What Makes a Nanobody Fit Ferrous Iron Transport Protein A?

The target is ferrous iron transport protein A, from bacteria.

Target sequence: MSDQCHLACSLLELSPGQEGVVDTLEVEPEDNGRLLRLGLTPGRRITLMRKGHGCIISTAGARIAIDERLAAKIYIVREEEIRQ

Starting nanobody, numbered sequentially along the chain shown: QVQLVESGGGLVQAGGSLRLSCAASGRTSSILGMGWFRQAPGKERDIVAAIYKNIGIPYYADSVKGRFTISRDNAKNTVYLQMNSLKPEDTAVYYCNARSRSEDGLHLYDSWGQGTQVTVSS

The predicted pose of the binder on its target:
């Protein structure tokens, strides 16, 4: 397992089954609008469901496909780092 | 790209306190999170505490909860670790770490400070 995810990682660095919270999105305005409409904003909890070139995540009971370009710029803090 | 300089380590008796500082310079706007790690002789480097760019709740290792507090001063690009009720088991080299975006935006990388020794005597 990568030790480099302790502080924050991109969506591409998660493994299937891992959960986390969106911390930062560094995407273009057009993509940000689309992601907002899908409910993918800072503070949102997600689960990585499947990974290939892009990702399928689960959030609020919905599954969302995110291409590789966008997934590389969505930054997550893993649940294990934010658990109380 | 990002340079980190730790300070504030030293020798203290059990029950005492120390405050560590980590000053960041360079491409500080690319930092996504910062934290403190420690390494005792013969042991692996372990996370102690972390603070994130946007999520407001810091992370603490169980062994330091209630005794250590991580904070930051964004104007100075500096992160602090207030260490109270120190125990001999806290003796280690403490390293500051920052996780940042590469200039091209395609990779994440870690920057490490030089380390500062904390020694807690009985």
């Amino acid at each position: 397992m990568s030790d480099q995810c302790h502080l924050a990682c991109s969506l591409l660095e998660l493994s299937p089954g891992q959960e986390g919270v969106v911390d930062t999105l560094e995407v273009e305005p057009e993509d940000n609008g689309r992601l907002l409409r899908l409910g993918l904003t800072p503070g949102r909890r997600i689960t990585l469901m499947r990974k290939g070139h892009g990702c399928i995540i689960s959030t609020a009971g919905a599954r969302i496909a995110i291409d590789e370009r966008l997934a590389a710029k969505i930054y997550i803090v893993r649940e294990e780092e934010i658990r109380q | 790209q990002v340079q980190l300089v730790e300070s504030g380590g030293g020798l203290v008796q059990a029950g005492g306190s120390l405050r560590l500082s980590c000053a960041a310079s360079g491409r500080t706007s690319s930092i996504l999170g910062m934290g403190w790690f420690r390494q005792a002789p013969g042991k692996e480097r372990d996370i102690v505490a972390a603070i994130y760019k946007n999520i407001g709740i810091p992370y603490y290792a169980d062994s330091v909860k209630g005794r250590f507090t991580i904070s930051r001063d964004n104007a100075k690009n500096t992160v602090y670790l207030q260490m109270n009720s120190l125990k001999p088991e806290d003796t280690a080299v403490y390293y500051c770490n920052a996780r940042s975006r590469s200039e091209d935006g395609l990779h994440l990388y870690d920057s490490w400070g030089q380390g500062t020794q904390v020694t807690v005597s009985s």

All structures and effects described here are computed from modelled interfaces; none is measured by experiment.

With the starting nanobody as the current lead, what happens when R99, in CDR3, becomes valine (R99V)? The substitution is predicted to be harmful, so R99 stays. In the lead, R99 forms a salt bridge with the target's E13, hydrogen-bonds to the backbone of the target's Q4 and A8, and packs against Q4 and L7. The model finds no dependable placement for V99. A likely reason is charge: valine has none to offer E13.

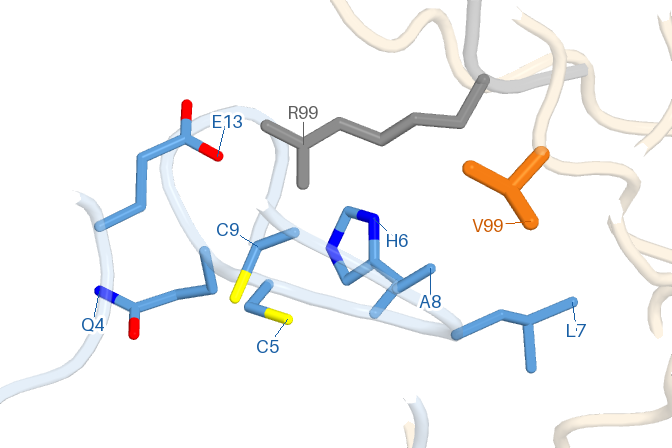
R99V in close-up, with the old side chain gray, the new one orange and the target's Q4, C5, H6, L7, A8, C9 and E13 blue. Dashes in these pictures mark polar contacts in a single prediction; some don't hold up in repeat predictions, and the text doesn't count them.

What if two neighbors in CDR2 and one residue in CDR3 change together, as Y52I/K53H/D110Y? This mutant is computed to be strongly unfavorable and is set aside. Y52 packs on the target's L7 and V77, K53 pairs with the acidic E26, and D110 comes only marginally near Q4. None of the three replacements settles into a reliable position. Histidine is usually a weaker positive charge than lysine, which may cost the pairing with E26, but the trial cannot say which substitution does the damage.

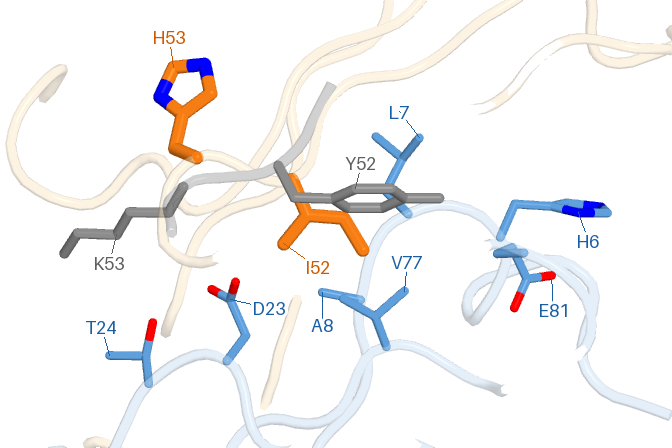
Y52I and K53H, laid onto the earlier design's pose, near the target's H6, L7, A8, D23, T24, V77 and E81.

Can a glycine in CDR1 give way to a large aromatic residue, as in G35F? Predicted affinity decreases sharply, and the current lead keeps its glycine. G35 has only a marginal contact with the target's L7, so little is lost by removing it. The trouble more likely lies in what is added: phenylalanine is far bulkier, and the model cannot place it with confidence.

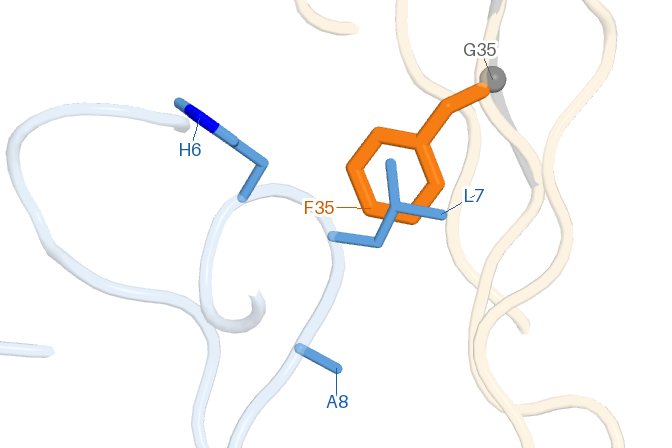
G35F, laid onto the earlier design's pose, beside the target's H6, L7 and A8.

How does the lead respond to Y59M/N97H/L108Y, one substitution in CDR2 and two in CDR3? The combination is predicted to be harmful, and it is not adopted. Before the change, Y59 packs on the target's E81, N97 on L7, and L108 on C9 and Y75. Afterward, none of the three new side chains has a trustworthy pose. Three contact points are put at risk at once, so the loss cannot be pinned on any one of them.

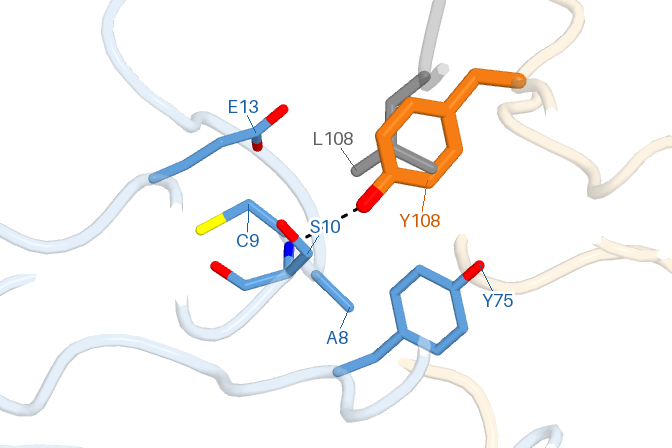
L108Y in close-up, with the target's A8, C9, S10, E13 and Y75.

I55, in CDR2, lies close to the target's acidic D23. Would a positive charge do well there, as I55R? No: the substitution is computed to be unfavorable, and isoleucine remains. I55 packs on the target's V21, D23 and V77, and its backbone hydrogen-bonds to D23. R55 has no well-defined pose. The two valines probably favor a nonpolar partner, and the nearby acid does not appear to make up for losing one.

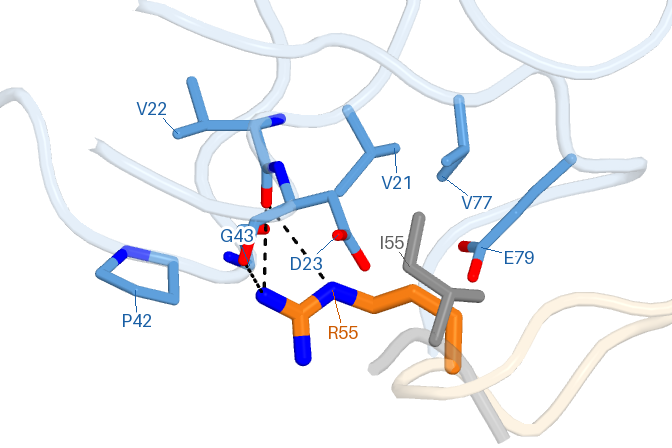
I55R in close-up, with the target's V21, V22, D23, P42, G43, V77 and E79.

Does lysine serve in place of arginine at position 99 when CDR2 and CDR3 also change, as Y52I/R99K/G105E? Predicted affinity decreases by a large margin, and the lead is unchanged. Y52 had packed on the target's L7 and V77, R99 had held E13 and the backbone of Q4 and A8, and G105 had come only marginally near K73 and Y75. No replacement is placed reliably. K99 keeps the positive charge, so charge alone does not rescue this mutant, though the other two substitutions may share the blame.

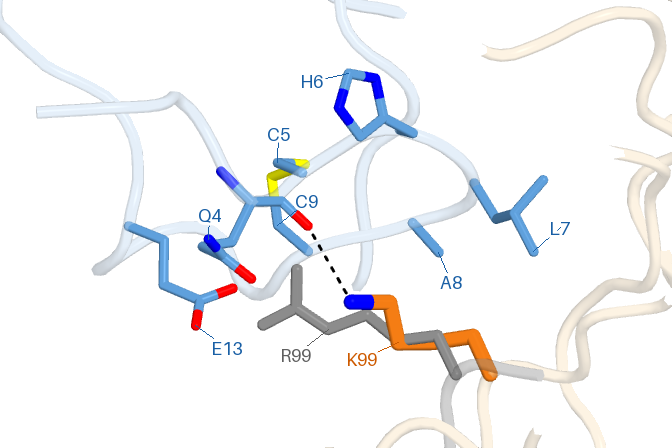
R99K in close-up, with the target's Q4, C5, H6, L7, A8, C9 and E13.

What does the aromatic ring of Y59, in CDR2, contribute? Y59Q tests it alone and is predicted to be harmful, so the tyrosine stays. Y59 packs against the target's E81, while Q59 finds no convincing position. Glutamine is smaller and lacks the ring, which may leave it less surface to rest against E81.

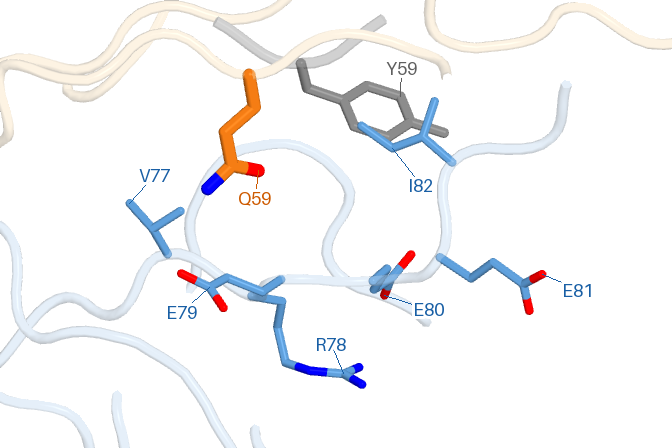
Y59Q in close-up, with the target's V77, R78, E79, E80, E81 and I82.

What if G33, in CDR1, gains a single methyl group, as G33A? This substitution is computed to be favorable, and the mutant becomes the current lead. G33 has only a marginal contact with the target's L7; A33 packs on it properly. Nearby, F37 gains contact with C5, and R99 exchanges its packing on L7 for H6 and A8, while Y52 lets go of L7. A small nonpolar side chain plausibly suits the nonpolar L7.

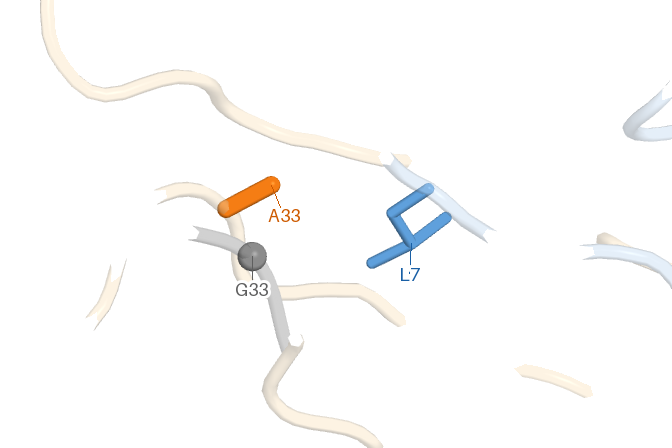
G33A in close-up, with the target's L7.

With A33 in place, can the binder trade charged and polar groups for larger, less polar ones, as K53L/N54Y/R99Y? The answer is a strongly harmful prediction, and the lead holds. In CDR2, K53 pairs with the target's E26, and N54 hydrogen-bonds to T24 and, through both its backbone and its side chain, to D23. In CDR3, R99 pairs with E13. The new residues have no dependable poses. Neither leucine nor tyrosine carries a positive charge, so both salt bridges are probably forfeited, though N54Y may also contribute.

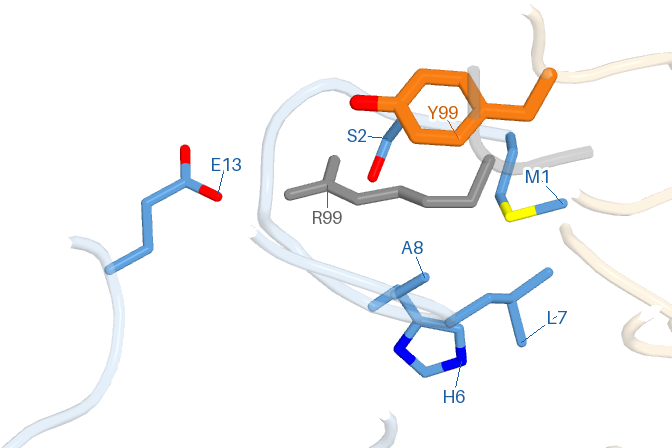
R99Y in close-up, with the target's M1, S2, H6, L7, A8 and E13.

H107, in CDR3, has no steady contact with the target. Is it therefore free to become leucine, as H107L? In this lead the substitution is predicted to be very harmful, and histidine is retained. L107 has no reliable pose either. The contacts do not explain the size of the loss; they show only that a residue without a partner is not always safe to change.

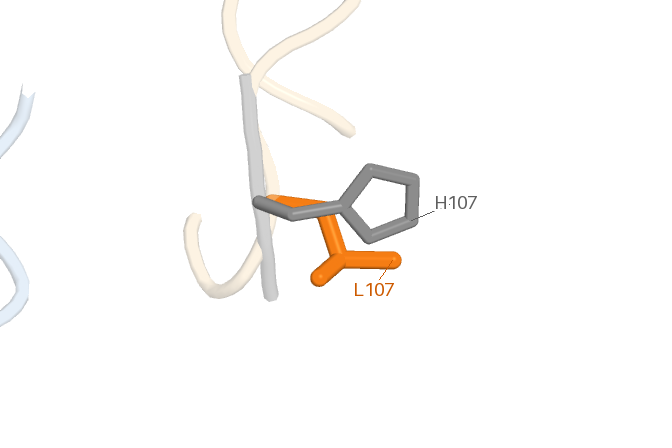
H107L in close-up, with no target residue near enough to be drawn.

What becomes of the lead under N54S/G56E/L108P, two substitutions in CDR2 and one in CDR3? Predicted affinity increases greatly, and all three are carried forward. S54 keeps its backbone and side-chain hydrogen bonds to the target's D23 but gives up the one to T24. E56, like G56, touches nothing steadily. P108 keeps Y75 and loses C9. Elsewhere, L32 gains E26, F37 swaps C5 for H6, I47 gains E81, and R99 stops packing on H6 and A8. This mixed tally does not account for so large a gain, and no single substitution can claim it.

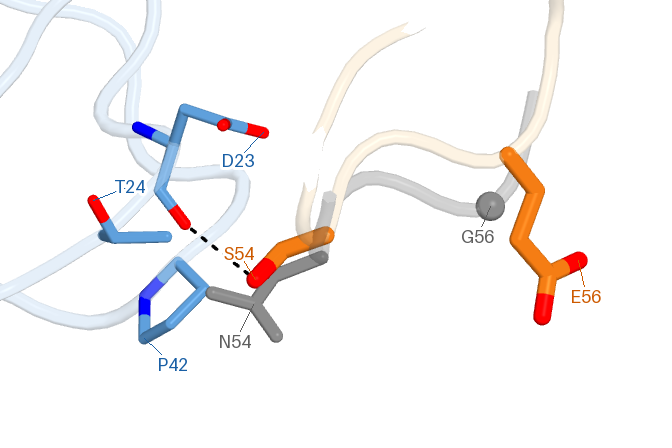
N54S and G56E in close-up, with the target's D23, T24 and P42.

Would a long, flexible, uncharged side chain serve at position 99, as R99M? It is computed to be strongly unfavorable, so the arginine is kept. In this lead, R99 packs on the target's L7, hydrogen-bonds to the backbone of A8 and pairs with E13. M99 has no clear placement. Methionine is long enough to reach far but cannot supply a charge for E13, the same shortcoming as valine.

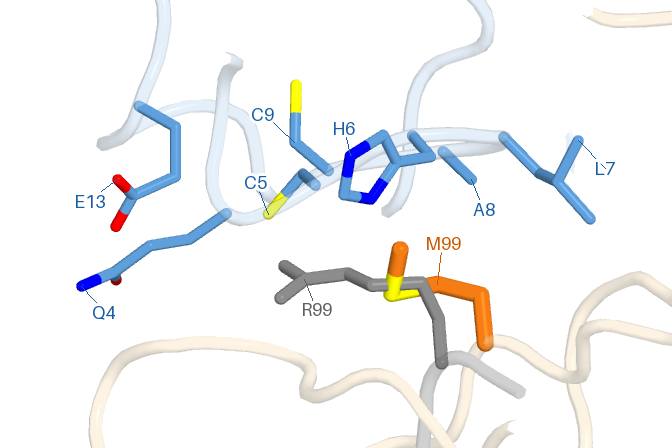
R99M in close-up, with the target's Q4, C5, H6, L7, A8, C9 and E13.

Can I55 turn polar while two CDR3 residues also change, as I55N/D104Q/G105D? The mutant is predicted to be severely harmful and goes no further. N55 keeps the backbone hydrogen bond to the target's D23 but loses the packing on V21, D23 and V77. D104 and G105 had only marginal contacts, around K73, and their replacements hold nothing steadily; K53 also loses T24. Asparagine's polarity probably suits the valines poorly, though the CDR3 changes may add to the harm.

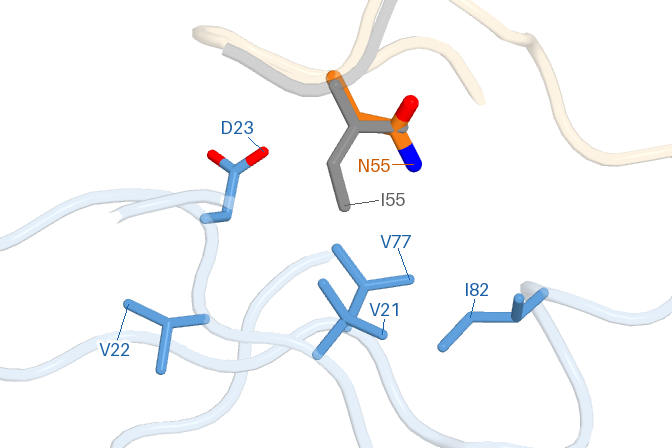
I55N in close-up, with the target's V21, V22, D23, V77 and I82.

H107 still lacks a steady partner, but its neighbor is now P108. What does H107L do in this setting? Here it is predicted to be helpful, and L107 joins the lead. The new leucine packs on the target's L12, as L106 now does too, and P108 adds S10 and E13, at the cost of L32's contact with E26. A nonpolar side chain plausibly suits L12 better than histidine does. The same substitution failed before N54S/G56E/L108P, so its value seems to depend on its surroundings.

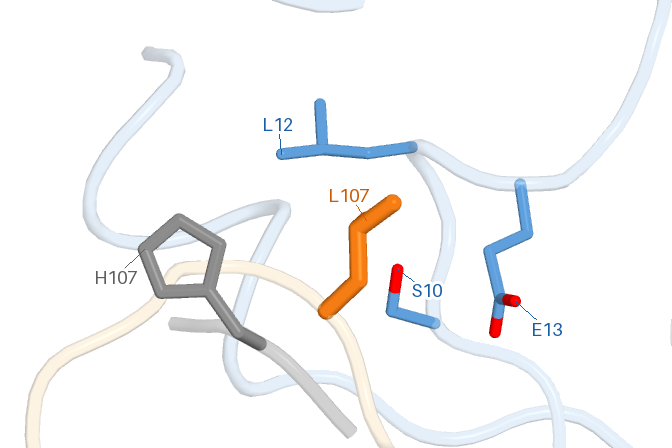
H107L in close-up, with the target's S10, L12 and E13.

How does the lead take L32I in CDR1 with S102F and P108L in CDR3? L32I/S102F/P108L is computed to be highly unfavorable, and all three are dropped. I32 keeps the target's A8 and Y75. F102, however, loses the backbone hydrogen bond S102 makes to K73, and L108 trades E13 for C9. Y52 also loses its packing on L7 and its hydrogen bond to E81, and gains elsewhere do not compensate. The added bulk at 102 may disturb the loop, but the substitutions are not separated.

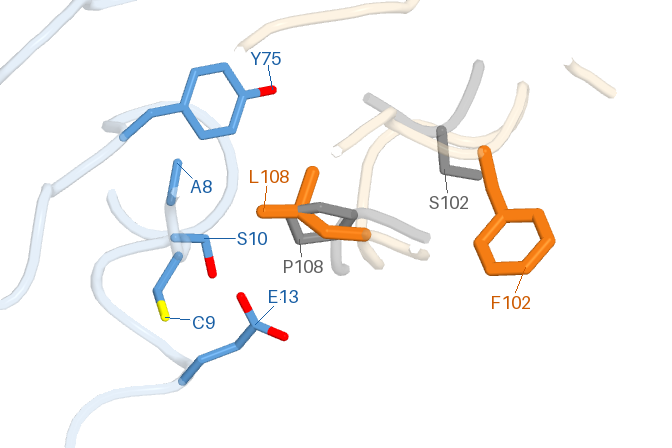
P108L and S102F in close-up, with the target's A8, C9, S10, E13 and Y75.

N97, in CDR3, packs on the target's L7. Is a large aromatic ring a better partner, as N97W? Predicted affinity drops steeply, and the asparagine stays. W97 does still pack on L7, but A33 and F37 both lose that residue and L32 loses A8, while I47, Y52 and R99 pick up new contacts. Tryptophan's size may crowd out neighbors that share L7, though the contact changes alone hardly explain so large a drop.

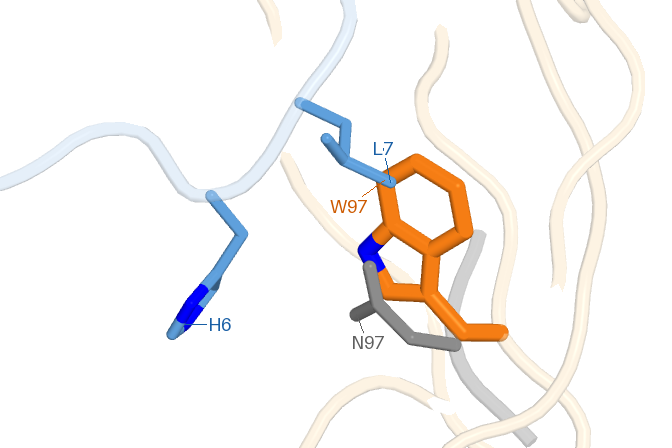
N97W in close-up, with the target's H6 and L7.

If alanine works at position 33, does a bigger nonpolar side chain work better, as A33I? It is predicted to be very harmful, and A33 is kept. A33 packs neatly on the target's L7, whereas I33 has no believable pose. Both residues are nonpolar, so size is the likelier problem.

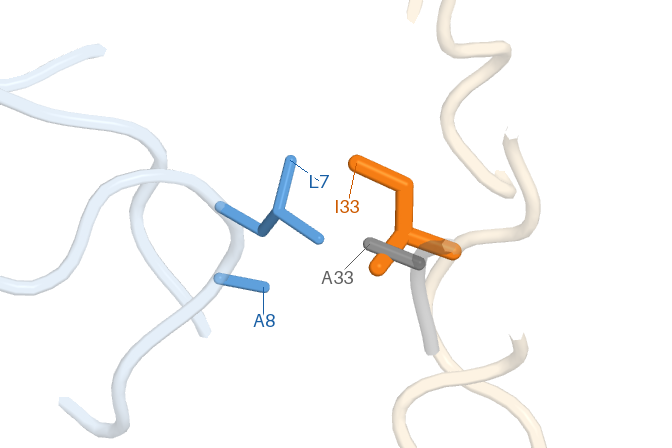
A33I in close-up, with the target's L7 and A8.

Finally, what does S30G do in CDR1? It is predicted to be harmless, with affinity essentially unchanged, and the lead keeps its serine. Neither S30 nor G30 has a steady contact with the target, which fits the absence of any clear effect.

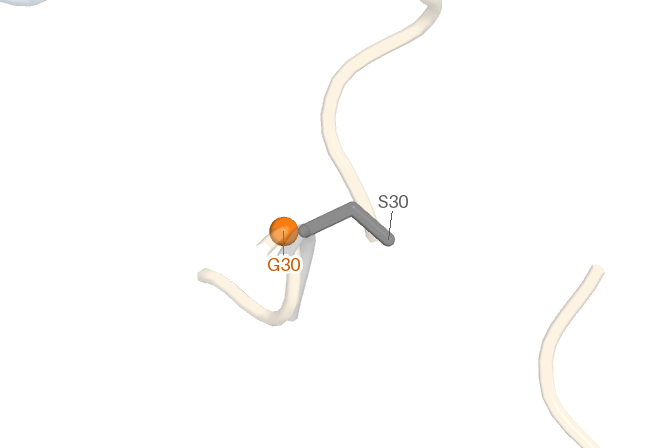
S30G in close-up, with no target residue near enough to be drawn.

The best design overall is therefore the lead carrying G33A, N54S, G56E, H107L and P108 in place of L108, with a predicted affinity far above the starting nanobody's.

Final nanobody: QVQLVESGGGLVQAGGSLRLSCAASGRTSSILAMGWFRQAPGKERDIVAAIYKSIEIPYYADSVKGRFTISRDNAKNTVYLQMNSLKPEDTAVYYCNARSRSEDGLLPYDSWGQGTQVTVSS

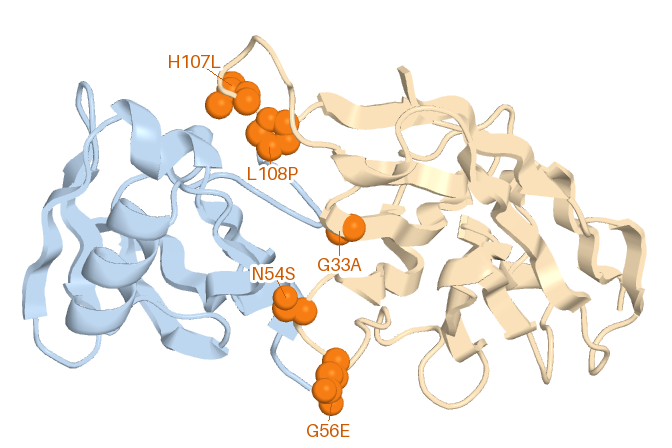
The whole final complex, with the target pale blue, the binder pale orange and the side chains that differ from the start shown as orange spheres.

What, then, does this target want from a binder? The predictions favor arginine at 99, facing the target's E13: valine and methionine each fail alone, and lysine and tyrosine fail in combinations. They favor a positive charge at 53 for E26, though K53 is never tested alone. Position 55 calls for a nonpolar side chain against V21 and V77, and 59 for an aromatic one beside E81. At 54, a small polar residue that hydrogen-bonds to D23 is compatible with the best design. Around L7, size matters: alanine suits 33, glycine 35 and asparagine 97, while bulkier residues are predicted to be harmful. Leucine at 107 suits L12, but only in the later setting, and proline at 108 belongs to a successful combination without proof of its own share. What the predictions advise against is bulk near L7, polar or charged groups at 55, loss of charge at 99, and the assumption that a substitution judged in one lead will behave the same in another.